# Designing a minibinder against a Myxococcales DUF4920 protein

The target is a DUF4920 domain-containing protein from a Myxococcales bacterium.

Target sequence: MKTLLASLTLCLATQAAADSVAGSKSYGKPFEVKNPISLAELNKNLEQYLGQTLQLSGKVGAVCSKKGCWIGLTDEGKGLRQVRIKFAGYSYFVPGHTQVGLPVTVHGKVVEKELSDAEKKHLKSDGAKLGADGHPTDTEIRLVAEGVIIGS

Starting binder: SMLANLIRKQIAAFQRAINALERTERERRAGQGPPEDRRRREREATLVAMLIALELMLLLRMMPESEEKRRLRRDFMRGMREFMRVMRLLAQ

Co-folded model of the target and the binder:
């Protein structure tokens, strides 16, 4: 009991130290970053990637204002279609005040999801921008996340 | 189990510290950023990675032998190889 409690305390301290030196936080399943594709590459070859589990890199665009139930992944390229990152079920959340513009790497399955009118209104109320670059408003690229790393 | 979950969290923390250290190595090679800030981050990331590696060695000794332990040990050893690789580059 005392040994496990002491171990937990030391581990929590070194976890916080790791976050501080990294300037980043890990959510969901831990994973090793291995050659993530860019948002531009995903956009260019979307049909190849649909249904696949992969790693994707980009920037935090928007975060669901309530509990961080989704993250919008964007990048600096013009005209790129954003990816909505969501954890399967309610397994993990990201803080709703996560800073826009932070680097993000995700591991998960890429799908294309149809959006109802109600969903579109809900997303807009949570801070999402739909249709700004001539992209479809009735569908979105979604990554069903196993793990997310935010920051650097 | 609680111990296995703690080990998984520590392996993730280990990887974050190693990645931070590797970024300082890449910055050094590229001649990017203020050198004093980079050296400070290098020292801090090295110390944190070393502490977590020690913690993981001790925690893994506490686990009974099992498939789960073998998987966690493999993940830890992969991190250790990465850590040693970055340390060798920094020593050059």
């Amino acid at each position: 009991m005392k040994t496990l409690l002491a171990s937990l305390t030391l581990c929590l301290a070194t976890q916080a130290a790791a976050d501080s030196v990294a300037g980043s936080k890990s959510y969901g399943k831990p994973f090793e970053v291995k050659n993530p594709i860019s948002l531009a590459e995903l956009n260019k070859n979307l049909e190849q990637y649909l249904g696949q589990t992969l790693q994707l890199s980009g920037k935090v665009g928007a975060v669901c204002s309530k509990k961080g139930c989704w993250i919008g992944l964007t990048d600096e390229g013009k005209g790129l279609r954003q990816v909505r990152i969501k954890f399967a079920g309610y397994s993990y959340f990201v803080p709703g005040h996560t800073q826009v513009g932070l680097p993000v790497t995700v591991h998960g399955k890429v799908v294309e999801k149809e959006l109802s009118d109600a969903e579109k209104k809900h997303l807009k109320s949570d801070g999402a921008k739909l249709g700004a670059d001539g992209h479809p408003t009735d569908t979105e690229i979604r990554l069903v996340a196993e793990g997310v790393i935010i920051g650097s | 189990s609680m111990l296995a979950n703690l080990i998984r969290k520590q392996i993730a923390a280990f990887q974050r510290a190693i990645n931070a250290l590797e970024r300082t190595e890449r910055e050094r090679r590229a001649g990017q950023g203020p050198p004093e800030d980079r050296r400070r981050r290098e020292r801090e990331a090295t110390l944190v990675a070393m502490l977590i590696a020690l913690e993981l060695m001790l925690l893994l000794r506490m686990m009974p032998e099992s498939e789960e332990k073998r998987r966690l040990r493999r993940d830890f050893m992969r991190g250790m190889r990465e850590f040693m690789r970055v340390m060798r580059l920094l020593a050059q």

All structures and binding effects here come from computation, and none was measured.

## Along the target's N-terminal helix

The first trial was p.Gln10Leu + p.Val48Met. The binder's Gln10 lay against target Cys11 and hydrogen-bonded to Thr14 and Gln15, while its Val48 rested on target Ala17 and Ala18. Computed binding fell sharply. The variant could not be placed reliably on the target. Leucine cannot make glutamine's hydrogen bonds, and methionine may have crowded the alanines, but their effects could not be separated.

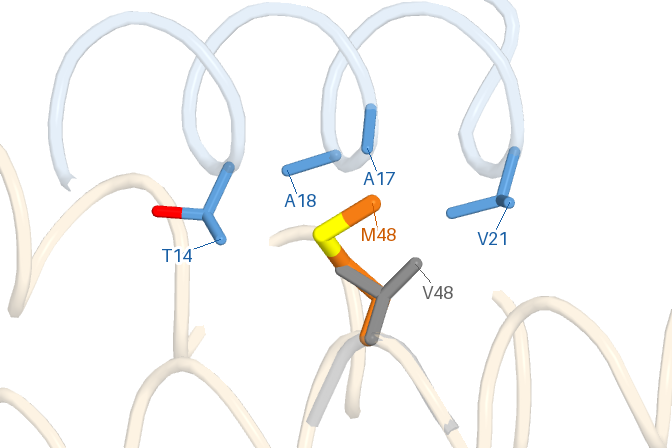
Binder p.Val48Met overlaid on the template's pose near target Thr14, Ala17, Ala18 and Val21, with the old side chain gray, the new one orange and target residues blue. In every panel, a dashed line is a polar contact in that particular model; the description keeps to bonds found in a majority of the models.

Next, p.Glu55Lys reversed the charge of a helix 2 residue that touched target Cys11 and hydrogen-bonded to Thr14. The predicted loss was large, and no trustworthy binding mode emerged. Glutamate can accept a hydrogen bond from threonine's hydroxyl, which lysine probably could not replace.

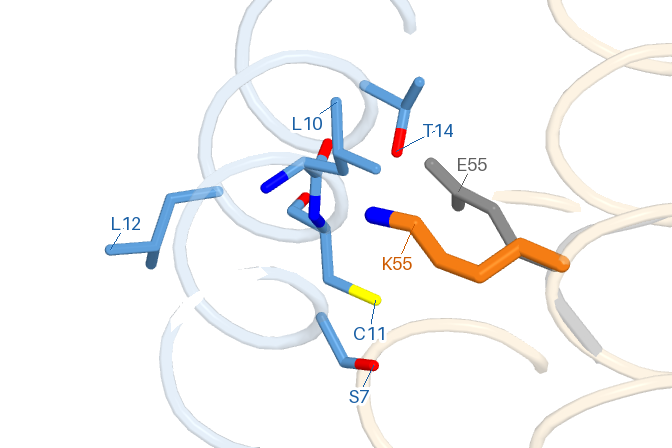
Binder p.Glu55Lys overlaid on the template's pose near target Leu10, Cys11 and Thr14.

In helix 1, p.Ala20Gln lengthened a side chain nestled against target Val21 and Ala22. This was expected to hurt, and the binder's position became uncertain. That small nonpolar patch may have had little room for a polar amide.

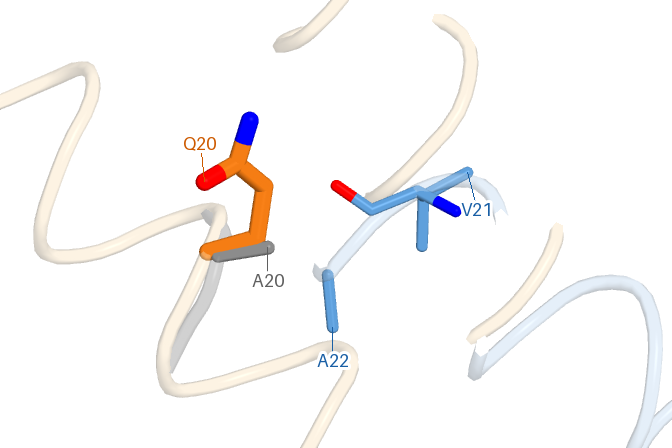
Binder p.Ala20Gln overlaid on the template's pose beside target Val21 and Ala22.

With p.Val48Trp, the binder residue facing target Ala17 and Ala18 was changed alone. Computed binding went far down, again without a dependable placement. Alanines let a neighbouring helix approach closely, so a bulky indole probably forced the surfaces apart. Crowding would also fit the earlier methionine result.

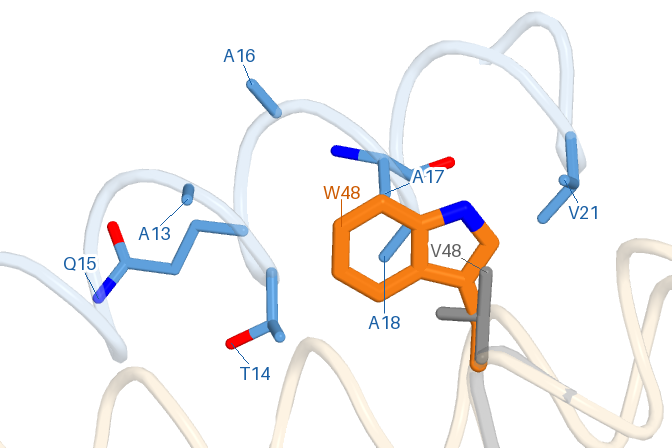
Binder p.Val48Trp overlaid on the template's pose near target Thr14, Ala17, Ala18 and Val21.

## Around the target's Tyr92 and Pro30

The pair p.Lys9Ala + p.Asp75Tyr altered Lys9, which only grazed target Gln15, and helix 3's Asp75, which had no lasting contact. The result was a predicted gain, and this design became the template.

In a shifted pose, Ala9 still just brushed target Gln15, but Tyr75 lay along target Tyr90, Ser91, Tyr92 and Phe93 and hydrogen-bonded to the Tyr90 backbone. Binder Arg8 and Ile11 also reached target Phe93, while binder Arg23 lost its bond to the backbone of target Ala22. An aromatic ring plausibly suited this aromatic loop, although neither substitution was tested alone.

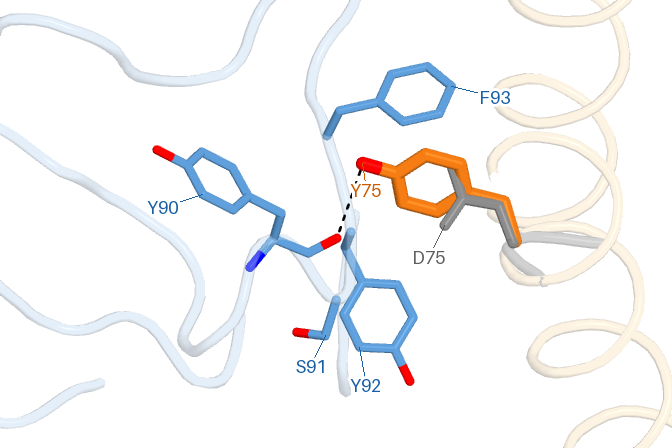
Binder p.Asp75Tyr beside target Tyr90, Ser91, Tyr92 and Phe93, with the old binder overlaid on the new pose.

Then came p.Arg8Lys + p.Ala17Met. Binder Arg8 touched target Phe93 and the like-charged Lys67, whereas binder Ala17 had no regular partner. Together, the substitutions lowered computed binding. Met17 found target Ala18, Val21 and Ala22, but Lys8 made no lasting contact, and binder Arg16 lost a hydrogen bond to target Tyr27. Helix 1 also gave up contacts with target Gln15 and Pro30. These losses may have outweighed the new packing, with either substitution possibly responsible.

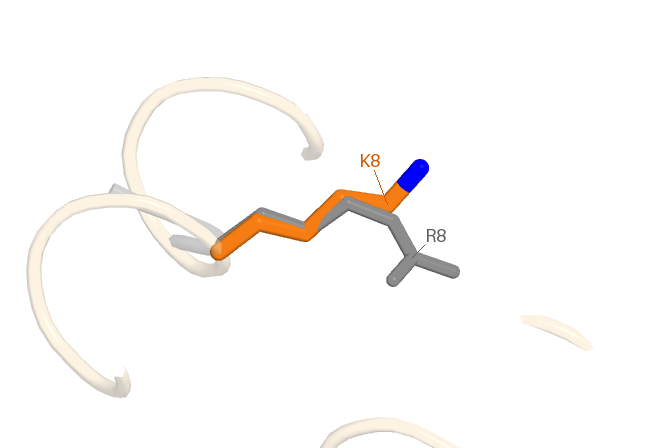
Binder p.Arg8Lys, with the old binder overlaid on the new pose and no target residue near enough to draw.

The substitution p.Glu22Gly removed a binder side chain that leaned on target Pro30. A predicted loss followed. Gly22 had no stable contact, and although binder Arg23 regained its backbone bond, Arg16 and Tyr75 lost their hydrogen bonds to target Tyr27 and Tyr90, respectively. Glycine's flexibility may also have loosened helix 1.

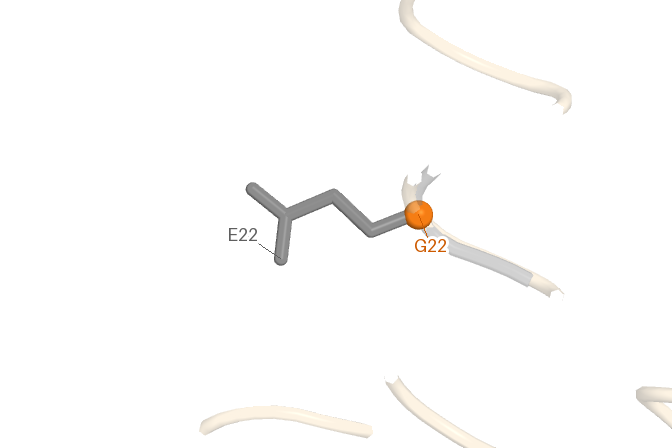
Binder p.Glu22Gly, with the old binder overlaid on the new pose and no target residue in range.

In helix 3, p.Glu82Gln neutralized a residue that only skimmed target Tyr92. Computed binding went down. Gln82 skimmed the same ring, so the local contact did not explain the result. Elsewhere, binder Glu55 picked up target Leu10, while binder Ile11 and Tyr75 slipped off target Phe93 and Tyr92, respectively.

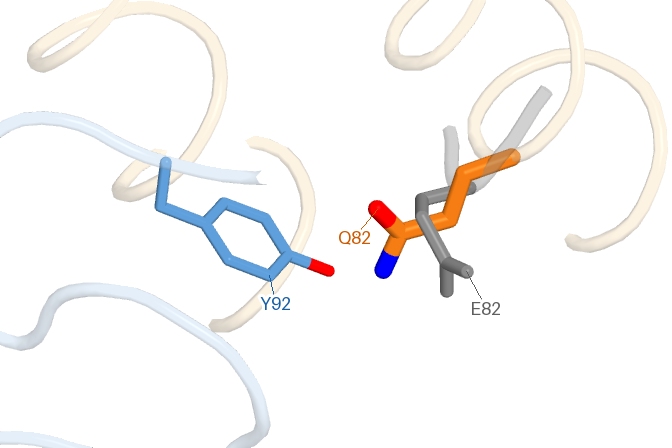
Binder p.Glu82Gln next to target Tyr92.

## Between the target's helix and its Pro30 loop

With p.Ala13Phe, a ring replaced a binder methyl group that touched target Gln15. This was expected to help, and it was carried into the template. The pose moved again, with Phe13 contacting target Gln15, Ala18, Ser26 and Pro30. Binder Ala9 and Ala12 settled against the Pro30 loop as Arg8 and Ile11 left target Phe93. The ring probably filled the space between the target's helix and its neighbouring strand and loop.

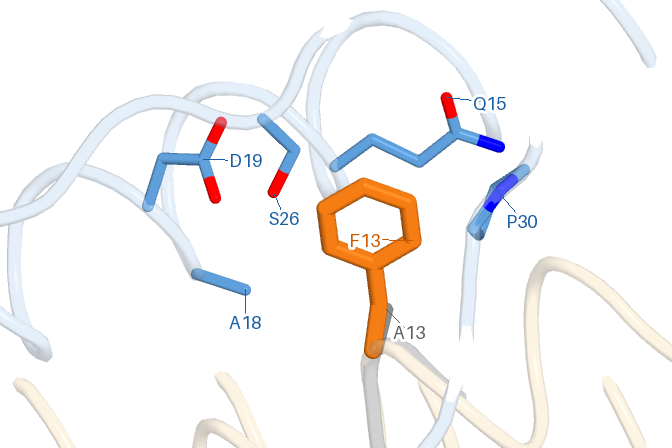
Binder p.Ala13Phe among target Gln15, Ala18, Ser26 and Pro30, with the old binder overlaid on the new pose.

The next trial, p.Gly79His, added a side chain at a helix 3 position with no consistent target contact. Computed binding rose sharply, making this the new template. His79 lay against target Glu32 and hydrogen-bonded to it. Binder Tyr75 gained hydrogen bonds to target Glu32 and Lys34, and binder Ala12 traded Pro30 for Glu32. Histidine can donate a hydrogen bond to a carboxylate, and this likely anchored helix 3 to the loop. Replacing glycine may also have steadied the helix.

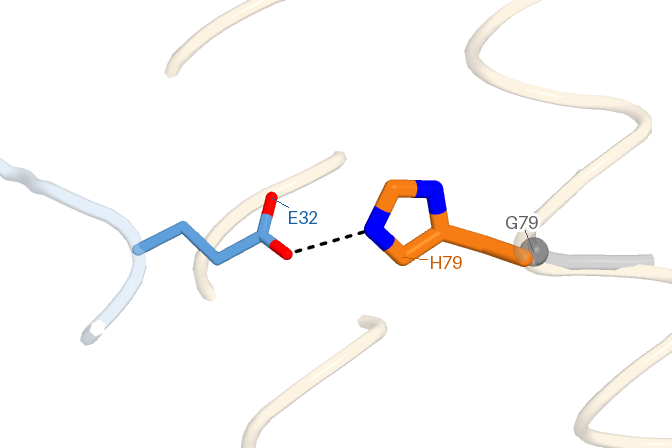
Binder p.Gly79His beside target Glu32.

Two polar binder residues changed in p.Gln10Met + p.Tyr75Asn. Gln10 touched target Cys11 and hydrogen-bonded to Thr14 and Gln15, while Tyr75 bonded to target Glu32 and Lys34. The combination brought a predicted loss. Met10 nestled against target Leu10, Cys11 and Thr14 without hydrogen bonding, and the shorter Asn75 kept Glu32 but lost Lys34. Missing polar contacts were a likely cause, though the share of each substitution remained unknown.

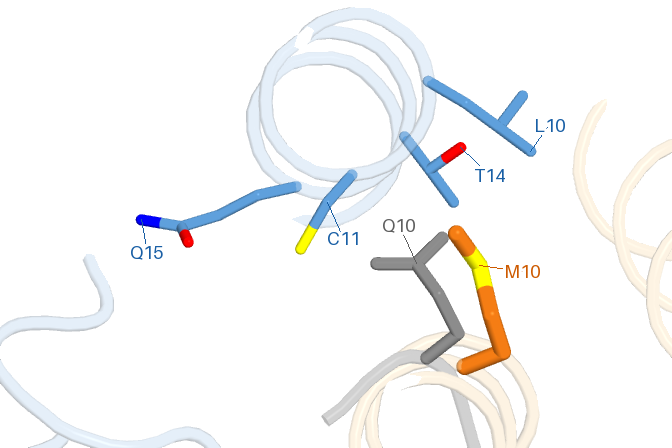
Binder p.Gln10Met near target Leu10, Cys11, Thr14 and Gln15.

## The target's Asp19 and its surroundings

The substitution p.Arg16Leu changed a well-connected binder residue. Arg16 formed a salt bridge with target Asp19, hydrogen-bonded to Ser26 and the Phe31 backbone, and touched Ala22 and Ile149. Computed binding dropped steeply. The binder shifted, leaving Leu16 against target Lys25, Ser26 and Tyr27, and pulling binder Ala9 and Ala12 from their contacts at Pro30, Phe31 and Glu32. With neither a charge nor side-chain hydrogen-bond donors, leucine probably could not hold helix 1 in place.

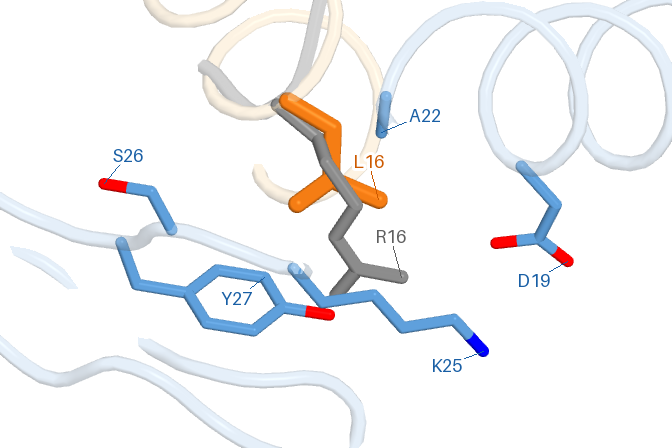
Binder p.Arg16Leu near target Asp19, Ala22, Lys25, Ser26 and Tyr27, with the old binder overlaid on the new pose.

One helical turn away, p.Phe13Val shrank the side chain spanning target Gln15, Ala18, Ser26 and Pro30. The smaller residue was expected to hurt. Val13 reached only Gln15 and Pro30, while binder Arg16 exchanged its bonds to target Ser26 and Phe31 for one to Ser24. Like the original alanine, valine seemed too small to fill this space.

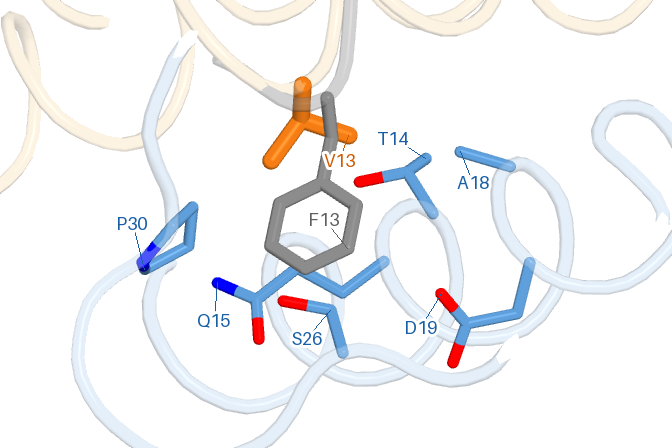
Binder p.Phe13Val among target Gln15, Ala18, Ser26 and Pro30.

Another turn along, p.Ala9Leu enlarged a binder residue resting on target Pro30. This produced a large predicted loss. Leu9 touched both Pro30 and Phe31, but binder Ala12, Phe13 and Tyr75 lost their respective contacts with target Phe31, Ser26 and Lys34. In this pose, the extra bulk may have wedged the loop away.

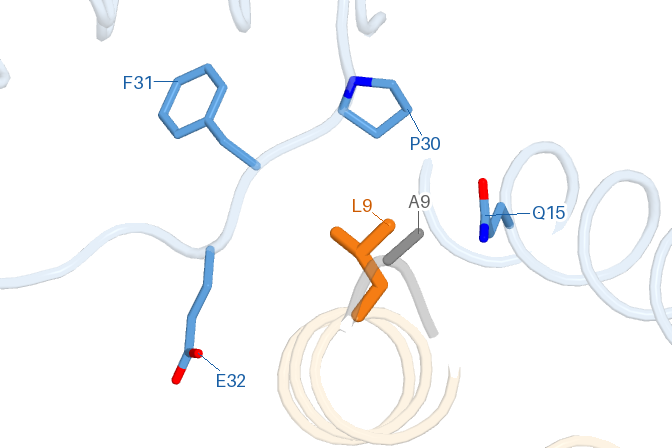
Binder p.Ala9Leu near target Gln15, Pro30, Phe31 and Glu32.

In p.Arg16Lys + p.Leu59Asn, the arginine linking target Asp19, Ser26 and Phe31 changed along with a helix 2 leucine that lightly brushed target Ser7 and Cys11. Computed binding fell a long way, and no reliable arrangement was found. Lysine keeps the charge but lacks arginine's broad hydrogen-bonding group, which may have mattered here as with leucine. Asn59 could equally have disturbed the binder's own packing, so the cause stayed unresolved.

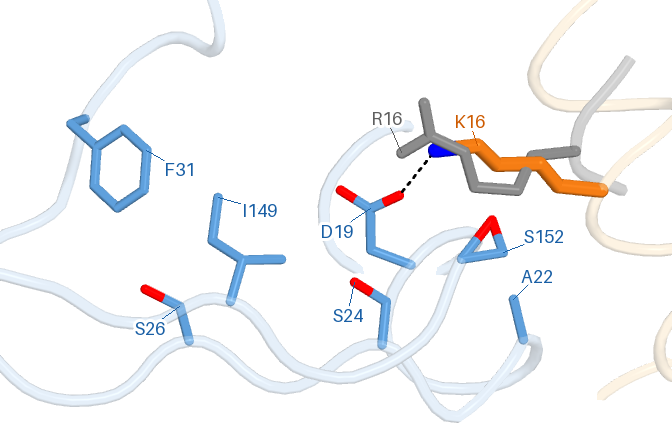
Binder p.Arg16Lys near target Asp19, Ser26, Phe31 and Ile149.

## What this target wants from a binder

The best design carried p.Lys9Ala + p.Ala13Phe + p.Asp75Tyr + p.Gly79His. Its predicted binding was far above that of the starting design, and its interface was modelled with confidence.

Final binder: SMLANLIRAQIAFFQRAINALERTERERRAGQGPPEDRRRREREATLVAMLIALELMLLLRMMPESEEKRRLRRYFMRHMREFMRVMRLLAQ

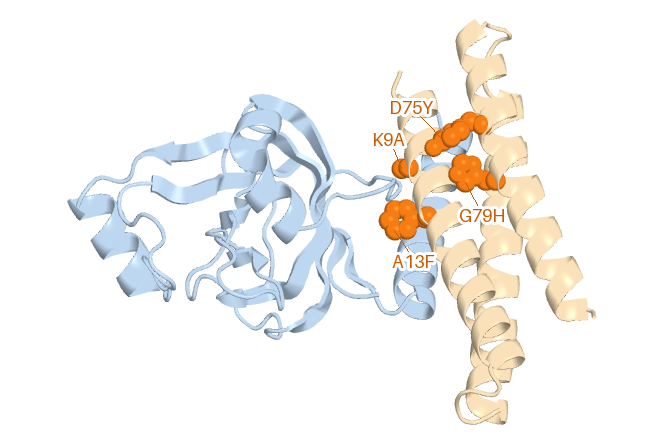
The final complex, with the target pale blue, the binder pale orange and side chains that differ from the start as orange spheres.

On binder helix 1, the predictions favored arginine at position 16 for target Asp19, Ser26 and Phe31, and a large ring at 13 between target Ala18 and Pro30. Small residues suited position 9, against target Pro30, and position 20, against Val21. Glutamine at 10 supplied hydrogen bonds to target Thr14 and Gln15, though it was never changed alone.

On helix 2, they favored compact valine at 48 over the target's alanines and glutamate at 55 beside target Thr14. On helix 3, histidine at 79 paired well with target Glu32, supported by tyrosine at 75, which also reached Lys34.

The predictions argued against bulk at binder positions 9, 20 and 48, a smaller side chain at 13, leucine at 16 and a charge reversal at 55. In the earlier pose, they also disfavored glycine at 22 and glutamine at 82. Extra packing by a new residue, as with Leu9, was no guarantee of a predicted gain when its neighbours lost their contacts.